# Designing a minibinder for a MutT-like domain protein

The target is a MutT-like domain protein from Beutenbergiaceae.

Target sequence: MSTTADTAHPGDRPRVSGYVVVTRQRGGGTSGGGEENGGEPRDDVAGGTEVLLAHLSQAPDRDLPDAWTLPGGGLEHGEHPREAAVREVAEETGLVVVVGEQLGIDSLVHDSSHGPSHALRVVYRGDVVGGELRPEPDGSTDEAAWIPLARLGSLPLVELARTALAWAGLPTPGPSEP

Starting binder: MSRLARVARILERRIRTFLRIAEALRKALDDPRRSDEILRKIFEQLLEAGFSVPRVFREYRRVRREERRGGGRR

Folding the sequences together gives this model.
Amino acid sequence: MSTTADTAHPGDRPRVSGYVVVTRQRGGGTSGGGEENGGEPRDDVAGGTEVLLAHLSQAPDRDLPDAWTLPGGGLEHGEHPREAAVREVAEETGLVVVVGEQLGIDSLVHDSSHGPSHALRVVYRGDVVGGELRPEPDGSTDEAAWIPLARLGSLPLVELARTALAWAGLPTPGPSEP
Amino acid sequence: MSRLARVARILERRIRTFLRIAEALRKALDDPRRSDEILRKIFEQLLEAGFSVPRVFREYRRVRREERRGGGRR
């Protein structure tokens, strides 16, 4: 009846990673000519706000979904999740960010070909302070871009990205909304 | 790839990130629109990145000792 299954499984340990939500405002004019006179208490955040995303690599040997995700990734040995988030943004996008508010921790267990796998993903808010946007040369992502919030409903997004945008208080329109 | 080569690659990545943060600090110091809050955050991240290098170097030394003592082939 009972069998021995006391072998430690690598997937039982959490794999920890750090990610960043980074936004920018896209101005309307080249010289600040967007003078909308009117007492609007709220800015057009959804209309001018863009978020930094990375596209999962479509290299044949990686077998990754055709989807967009937050920049970020797993800790190296001895690394704090904040450190990993900063490093991965630079590697995947070329941009240097400072990280601030921790927006949340996403923890999930999913089945894999090697048994249960635990992912623990720490998400931060960040601001760009340097660097130049460019795709990751050879890695798990193959494109980096500023994506308008209004366009997110038409893109395949990984669930982490949707969750993190909600934590950041950013609107995420539903799929296929014209 | 050997364990030693992997650790050396990790060290290289940490140094590269440190240098990118240092460049961002230098540029921010020259930017008249910078905020003191942003400057403080960049400086704190630079310091944190700098402390991470000795941690990786200790790992390198540990792996090298293990390979020398009982490790692979000649």
């Amino acid at each position: 009846m009972s069998t021995t299954a006391d072998t430690a499984h690598p997937g039982d340990r959490p794999r920890v990673s750090g990610y960043v939500v980074v936004t920018r405002q896209r101005g309307g004019g080249t010289s600040g000519g967007g003078e909308e006179n009117g007492g609007e208490p709220r800015d057009d955040v959804a209309g001018g706000t863009e978020v930094l995303l990375a596209h999962l690599s479509q290299a044949p040997d990686r077998d990754l979904p055709d989807a967009w995700t937050l920049p970020g990734g797993g800790l190296e040995h001895g690394e704090h999740p904040r450190e990993a988030a900063v490093r991965e943004v630079a590697e995947e996008t070329g941009l240097v960010v400072v990280v601030g508010e921790q927006l949340g921790i996403d923890s999930l267990v999913h089945d894999s070909s090697h048994g249960p796998s635990h992912a623990l993903r720490v998400v931060y808010r960040g601001d760009v302070v340097g660097g130049e946007l460019r795709p990751e040369p050879d890695g798990s992502t193959d494109e980096a871009a500023w994506i308008p919030l209004a366009r997110l409903g038409s893109l395949p997004l990984v669930e982490l990205a949707r969750t993190a945008l909600a934590w950041a208080g950013l609107p995420t329109p539903g799929p296929s909304e014209p | 790839m050997s364990r030693l080569a992997r650790v050396a690659r990790i060290l290289e990545r940490r140094i590269r990130t440190f240098l990118r943060i240092a460049e961002a600090l230098r540029k921010a110091l020259d930017d008249p629109r910078r905020s003191d809050e942003i400057l403080r955050k960049i400086f704190e991240q630079l310091l944190e990145a700098g402390f991470s290098v000795p941690r990786v170097f200790r790992e390198y030394r540990r792996v090298r000792r293990e390979e020398r003592r009982g490790g692979g082939r000649r």

All structures and binding effects described here are computed predictions, not measurements.

## Trial 1

On binder helix 2, K41 and Q45 touch target V98, Q45 hydrogen-bonds to the target backbone at V97 and V99, and E48 pairs with target R82. What does K41->F/Q45->F/E48->W do?

Prediction: Predicted affinity decreases, and no reliable pose emerges. These aromatic side chains probably cannot substitute for glutamine's hydrogen bonds and glutamate's charge.

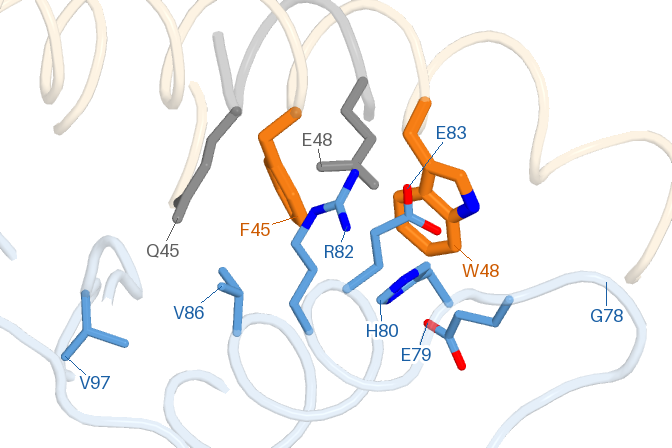
E48->W and Q45->F near target R82, E83 and V97, with old side chains gray, new ones orange and target residues blue. Dashes in these pictures mark polar contacts in a single prediction; a bond that most other predictions lack is treated as absent in the text.

## Trial 2

Binder A24, on helix 1, touches target V96 and V129, while binder K41 and I42 meet target V98, with I42 also reaching V129. How does A24->V/K41->A/I42->M fare?

Prediction: The variant is expected to be a weaker binder. Its placement is uncertain, but valine or methionine may fit this nonpolar patch poorly.

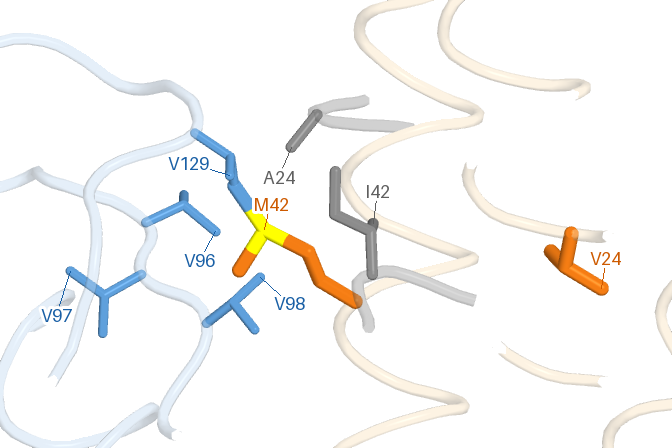
I42->M and A24->V near target V96, V98 and V129.

## Trial 3

Binder R14 pairs with target E79 and hydrogen-bonds to the backbone of target H77. Binder S52 grazes target E83, and binder E59 touches H77. What follows from R14->E/S52->E/E59->G?

Prediction: Predicted affinity decreases sharply, with no dependable pose. The acidic target surface likely repels the added glutamates, and glycine may loosen helix 2.

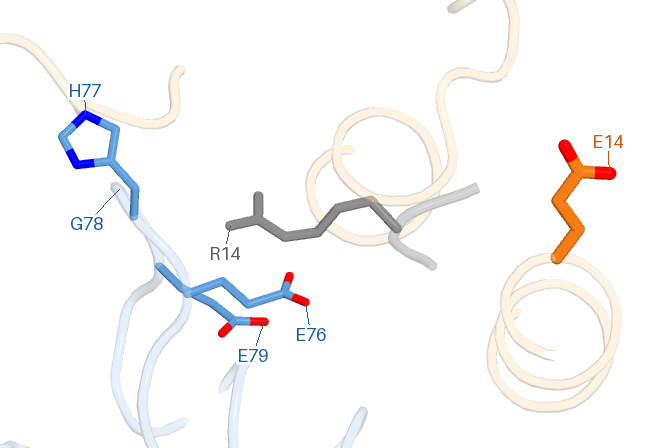
R14->E, overlaid on the earlier pose, near target E76, H77 and E79.

## Trial 4

Binder I10, on helix 1, rests against target E76, while binder K41 and Q45 lie along the target's V97–V99 strand. What is the effect of I10->K/K41->W/Q45->V?

Prediction: A much weaker binder is expected, and its position is unresolved. Valine's side chain cannot hydrogen-bond to the strand, which may explain part of the loss.

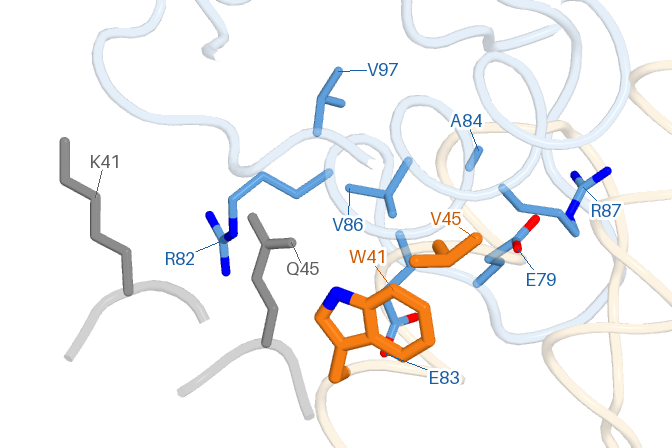
Q45->V and K41->W, overlaid on the earlier pose, with target R82, V86 and V97.

## Trial 5

Binder R13 forms salt bridges with target E76 and E91, binder R14 with target E79, and binder R55 with target E83. How does R13->S/R14->E/R55->Q compare?

Prediction: There is a large decrease in predicted affinity, and no trustworthy pose. Removing these positive charges while adding a negative one probably spoils the match with the target's glutamates.

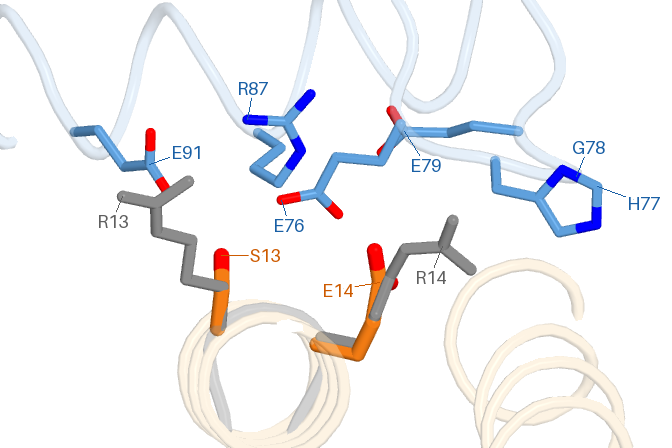
R14->E and R13->S, overlaid on the earlier pose, near target E76, E79 and E91.

## Trial 6

Binder A24 sits against target V96 and V129, and binder E48 pairs with target R82 beside E83. What happens with A24->V/E48->D?

Prediction: This is expected to be a far weaker binder, and it cannot be placed reliably. Aspartate may be too short to reach R82, or valine too bulky for alanine's place.

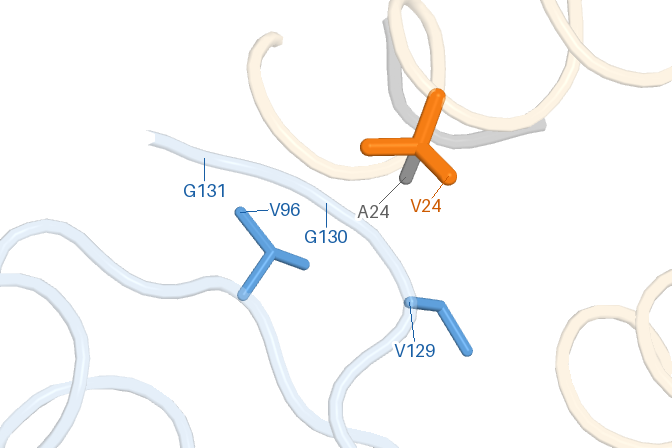
A24->V near target V96, V129 and G130.

## Trial 7

Binder I10 touches target E76, while binder P54, in helix 2, has no lasting target contact. What does I10->Q/P54->I do?

Prediction: Predicted affinity increases greatly, and this variant succeeds the starting binder as the working design. Q10 still touches E76, I54 makes no steady contact, and binder R13 gains a salt bridge with target E88. Glutamine may suit its charged neighbor better, and removing proline may steady the helix; their contributions are not separated.

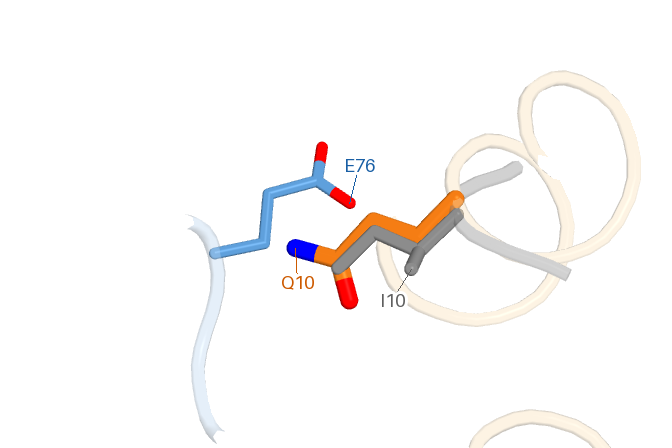
I10->Q beside target E76.

## Trial 8

Binder R14 now pairs with target E76 and E79, binder I42 touches target V129, and binder Q45 holds the strand backbone. What comes of R14->K/I42->W/Q45->W?

Prediction: Predicted affinity decreases steeply, leaving no credible pose. The tryptophans may crowd the strands, and lysine keeps arginine's charge without its broad hydrogen-bonding group.

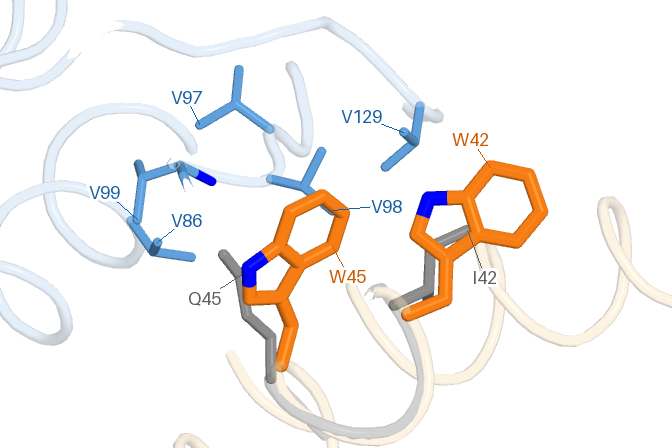
Q45->W and I42->W, overlaid on the earlier pose, near target V97, V98, V99 and V129.

## Trial 9

Binder R16 has no stable target contact, binder R20 touches target A90 near target R134, and binder K41 meets target V98. How does R16->N/R20->M/K41->A fare?

Prediction: The variant is expected to be a stronger binder and becomes the working design. M20 lies against target A90, G94 and V96, A41 still meets V98, and N16 remains unengaged. Methionine plausibly adds nonpolar packing while relieving repulsion from R134, though it is not tested alone.

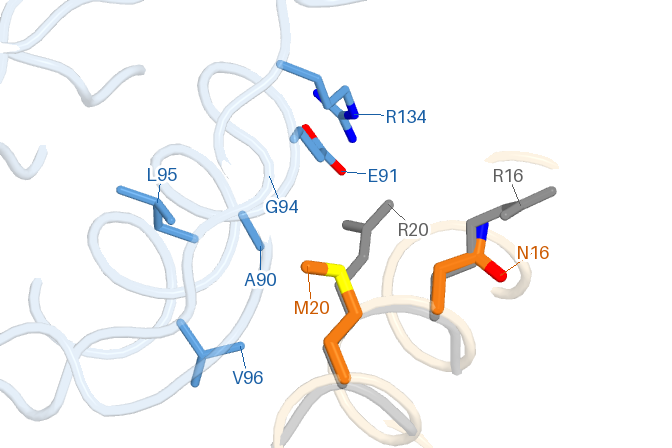
R20->M and R16->N with target A90, G94, V96 and R134.

## Trial 10

Binder E12, on helix 1, and D36 and F51, on helix 2, make no persistent target contact. What is the effect of E12->R/D36->A/F51->D?

Prediction: Predicted affinity increases, and all three replacements join the working design. None engages the target steadily, so contacts do not explain the gain.

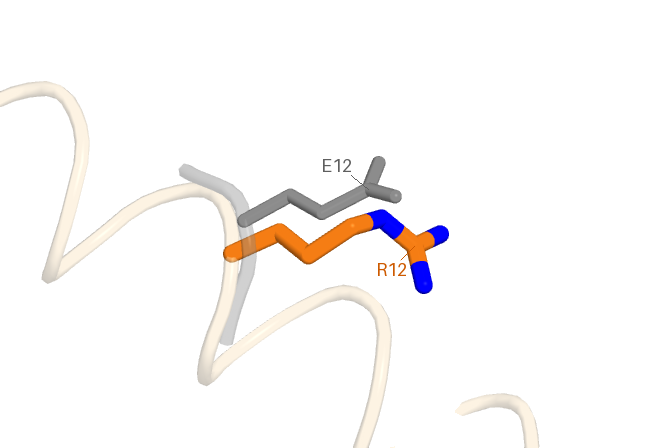
E12->R, with no target residue close enough to draw.

## Trial 11

Binder I21, on helix 1, touches target V96, while binder E59 now lacks a steady partner. What happens with I21->Y/E59->S?

Prediction: A far weaker binder is expected. Y21 reaches target V86, V96 and V97 and hydrogen-bonds to the V97 backbone, while S59 stays unengaged. However, binder T17, M20 and A24 lose target R87, G94 and V96, respectively, suggesting that the large ring displaces helix 1.

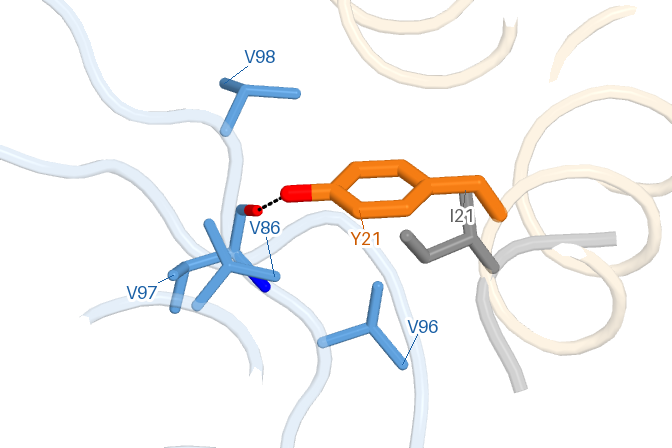
I21->Y among target V86, V96 and V97.

## Trial 12

Binder R13 bridges to target E76, E88 and E91, binder E48 pairs with target R82, and binder E59 has no regular contact. How does R13->K/E48->W/E59->N compare?

Prediction: Predicted affinity decreases. K13 merely touches E91, W48 leans on R82, and N59 brushes target H77. The lost salt bridges are the likely cause, and lysine's charge alone does not reproduce arginine's network here.

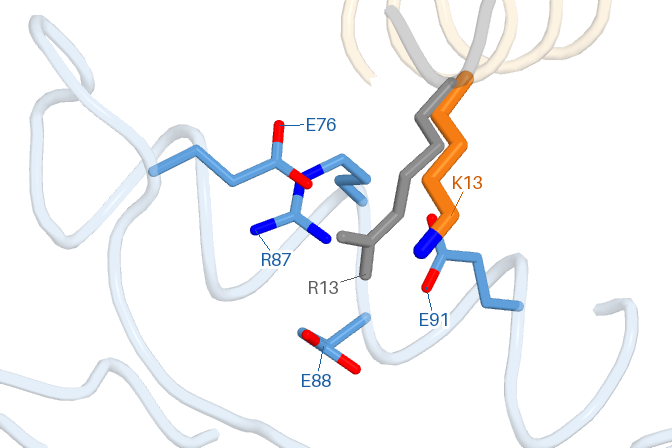
R13->K near target E76, E88 and E91.

## Trial 13

Binder I21 and A24 share target V96, A24 also meets target V129, and binder S52 skims target E83. What follows from I21->A/A24->V/S52->A?

Prediction: Predicted affinity decreases substantially. V24 adds target G130, but A21 scarcely reaches V96 and A52 has no steady contact. Binder Q45 loses its hydrogen bond to target V99, and binder E48 its salt bridge with target R82. Redistributing bulk on helix 1 may shift helix 2 as well.

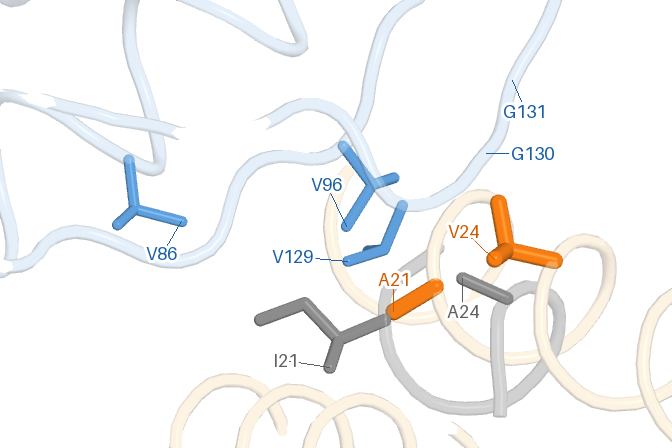
A24->V and I21->A near target V96, V129 and G130.

## Trial 14

Binder R13 pairs with target E76, E88 and E91, binder T17 touches target R87, and binder loop residue R34 hydrogen-bonds to the target V129 backbone. What does R13->N/T17->F/R34->L do?

Prediction: The result is expected to be a much weaker binder. F17 contacts target E83, V86 and R87, but N13 only grazes E76 and L34 hardly meets V129. Binder Q10, I21 and R55 also lose their interactions with target E76, V96 and E83, respectively. The ring's packing apparently cannot offset these losses.

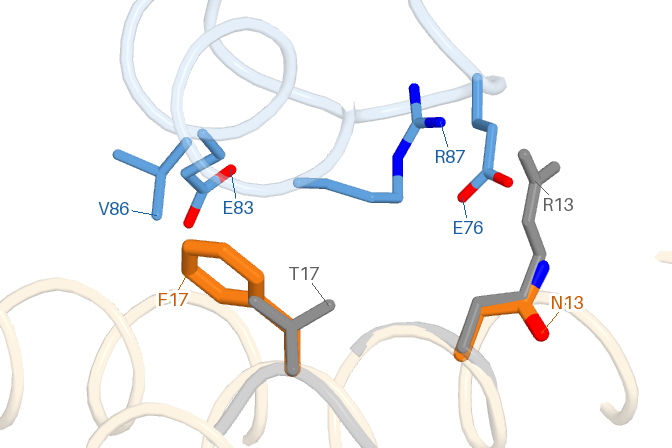
R13->N and T17->F near target E76, E83, V86 and R87, with the old binder overlaid on the new pose.

## Trial 15

Binder Q10 touches target E76, binder M20 covers target A90, G94 and V96, and binder Y60, on helix 2, has no lasting contact. What comes of Q10->I/M20->R/Y60->F?

Prediction: Predicted affinity decreases. I10 keeps E76, and F60 stays unengaged. R20 touches A90 and hydrogen-bonds to its backbone, but gives up G94 and V96 and sits near target R134. Binder I42 gains target V98, while binder I21 loses V96. Charge repulsion and thinner packing around V96 may be responsible, consistent with trial 9.

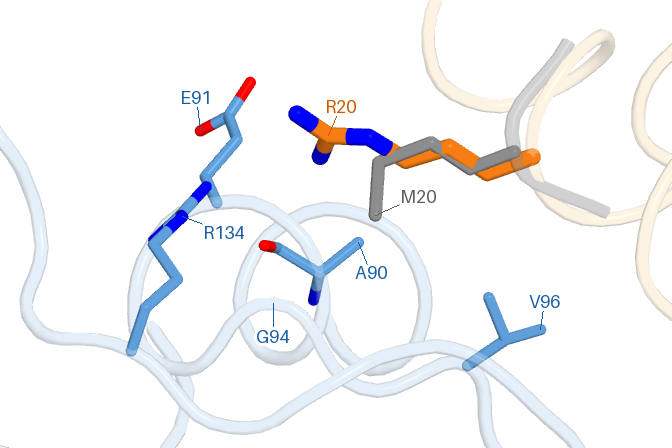
M20->R near target A90, G94, V96 and R134.

## Trial 16

Binder Q10 lies against target E76, and binder M20 against target A90, G94 and V96. How does Q10->Y/M20->F fare?

Prediction: A large decrease in predicted affinity follows. Y10 retains E76, and F20 retains A90 and V96 but misses G94. Rigid rings may fit less well than flexible chains, although this small contact change does not fully explain the drop.

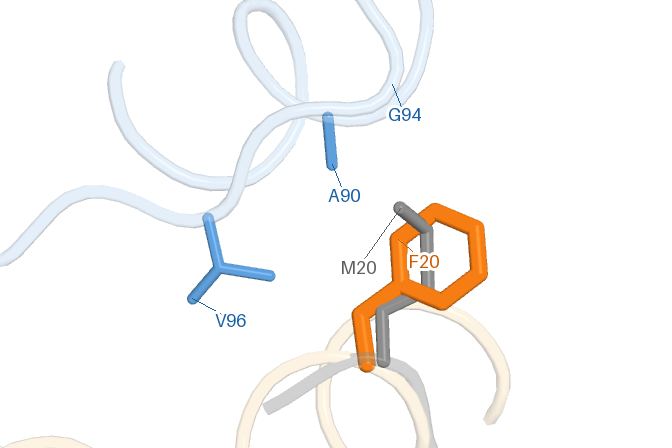
M20->F near target A90, G94 and V96.

## What the target wants from a binder

The best design is the working design from trial 10, carrying I10->Q/E12->R/R16->N/R20->M/D36->A/K41->A/F51->D/P54->I. It is expected to be a much stronger binder than the start, and its modelled interface is confident.

Final binder: MSRLARVARQLRRRINTFLMIAEALRKALDDPRRSAEILRAIFEQLLEAGDSVIRVFREYRRVRREERRGGGRR

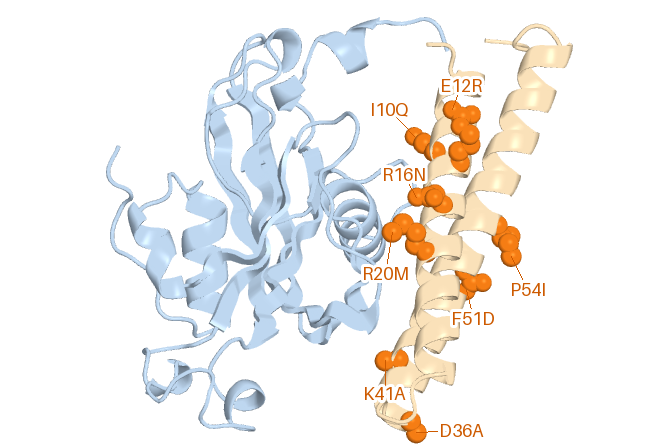
The final complex, with the target pale blue, the binder pale orange and side chains that differ from the start as orange spheres.

The predictions favor arginines at binder positions 13, 14 and 55, facing target E76, E79, E83, E88 and E91, and glutamate at 48, opposite target R82. They also favor keeping binder Q45 and R34, whose side chains hydrogen-bond to the backbone of the target's strands.

Against target A90, V96, V98 and V129, the preferred binder residues are nonpolar and modest in size: flexible M20, isoleucines at 21 and 42, and alanines at 24 and 41. Polar binder Q10 and T17 meet target E76 and R87. Positions outside the interface may matter too, as gains accompany both the removal of binder P54 and the replacements at 12, 36 and 51.

The predictions disfavor removing or reversing the binder's paired charges, enlarging A24, and placing aromatic rings at the interface, even where they add contacts. Because every trial combines replacements, these preferences for individual positions remain inferences.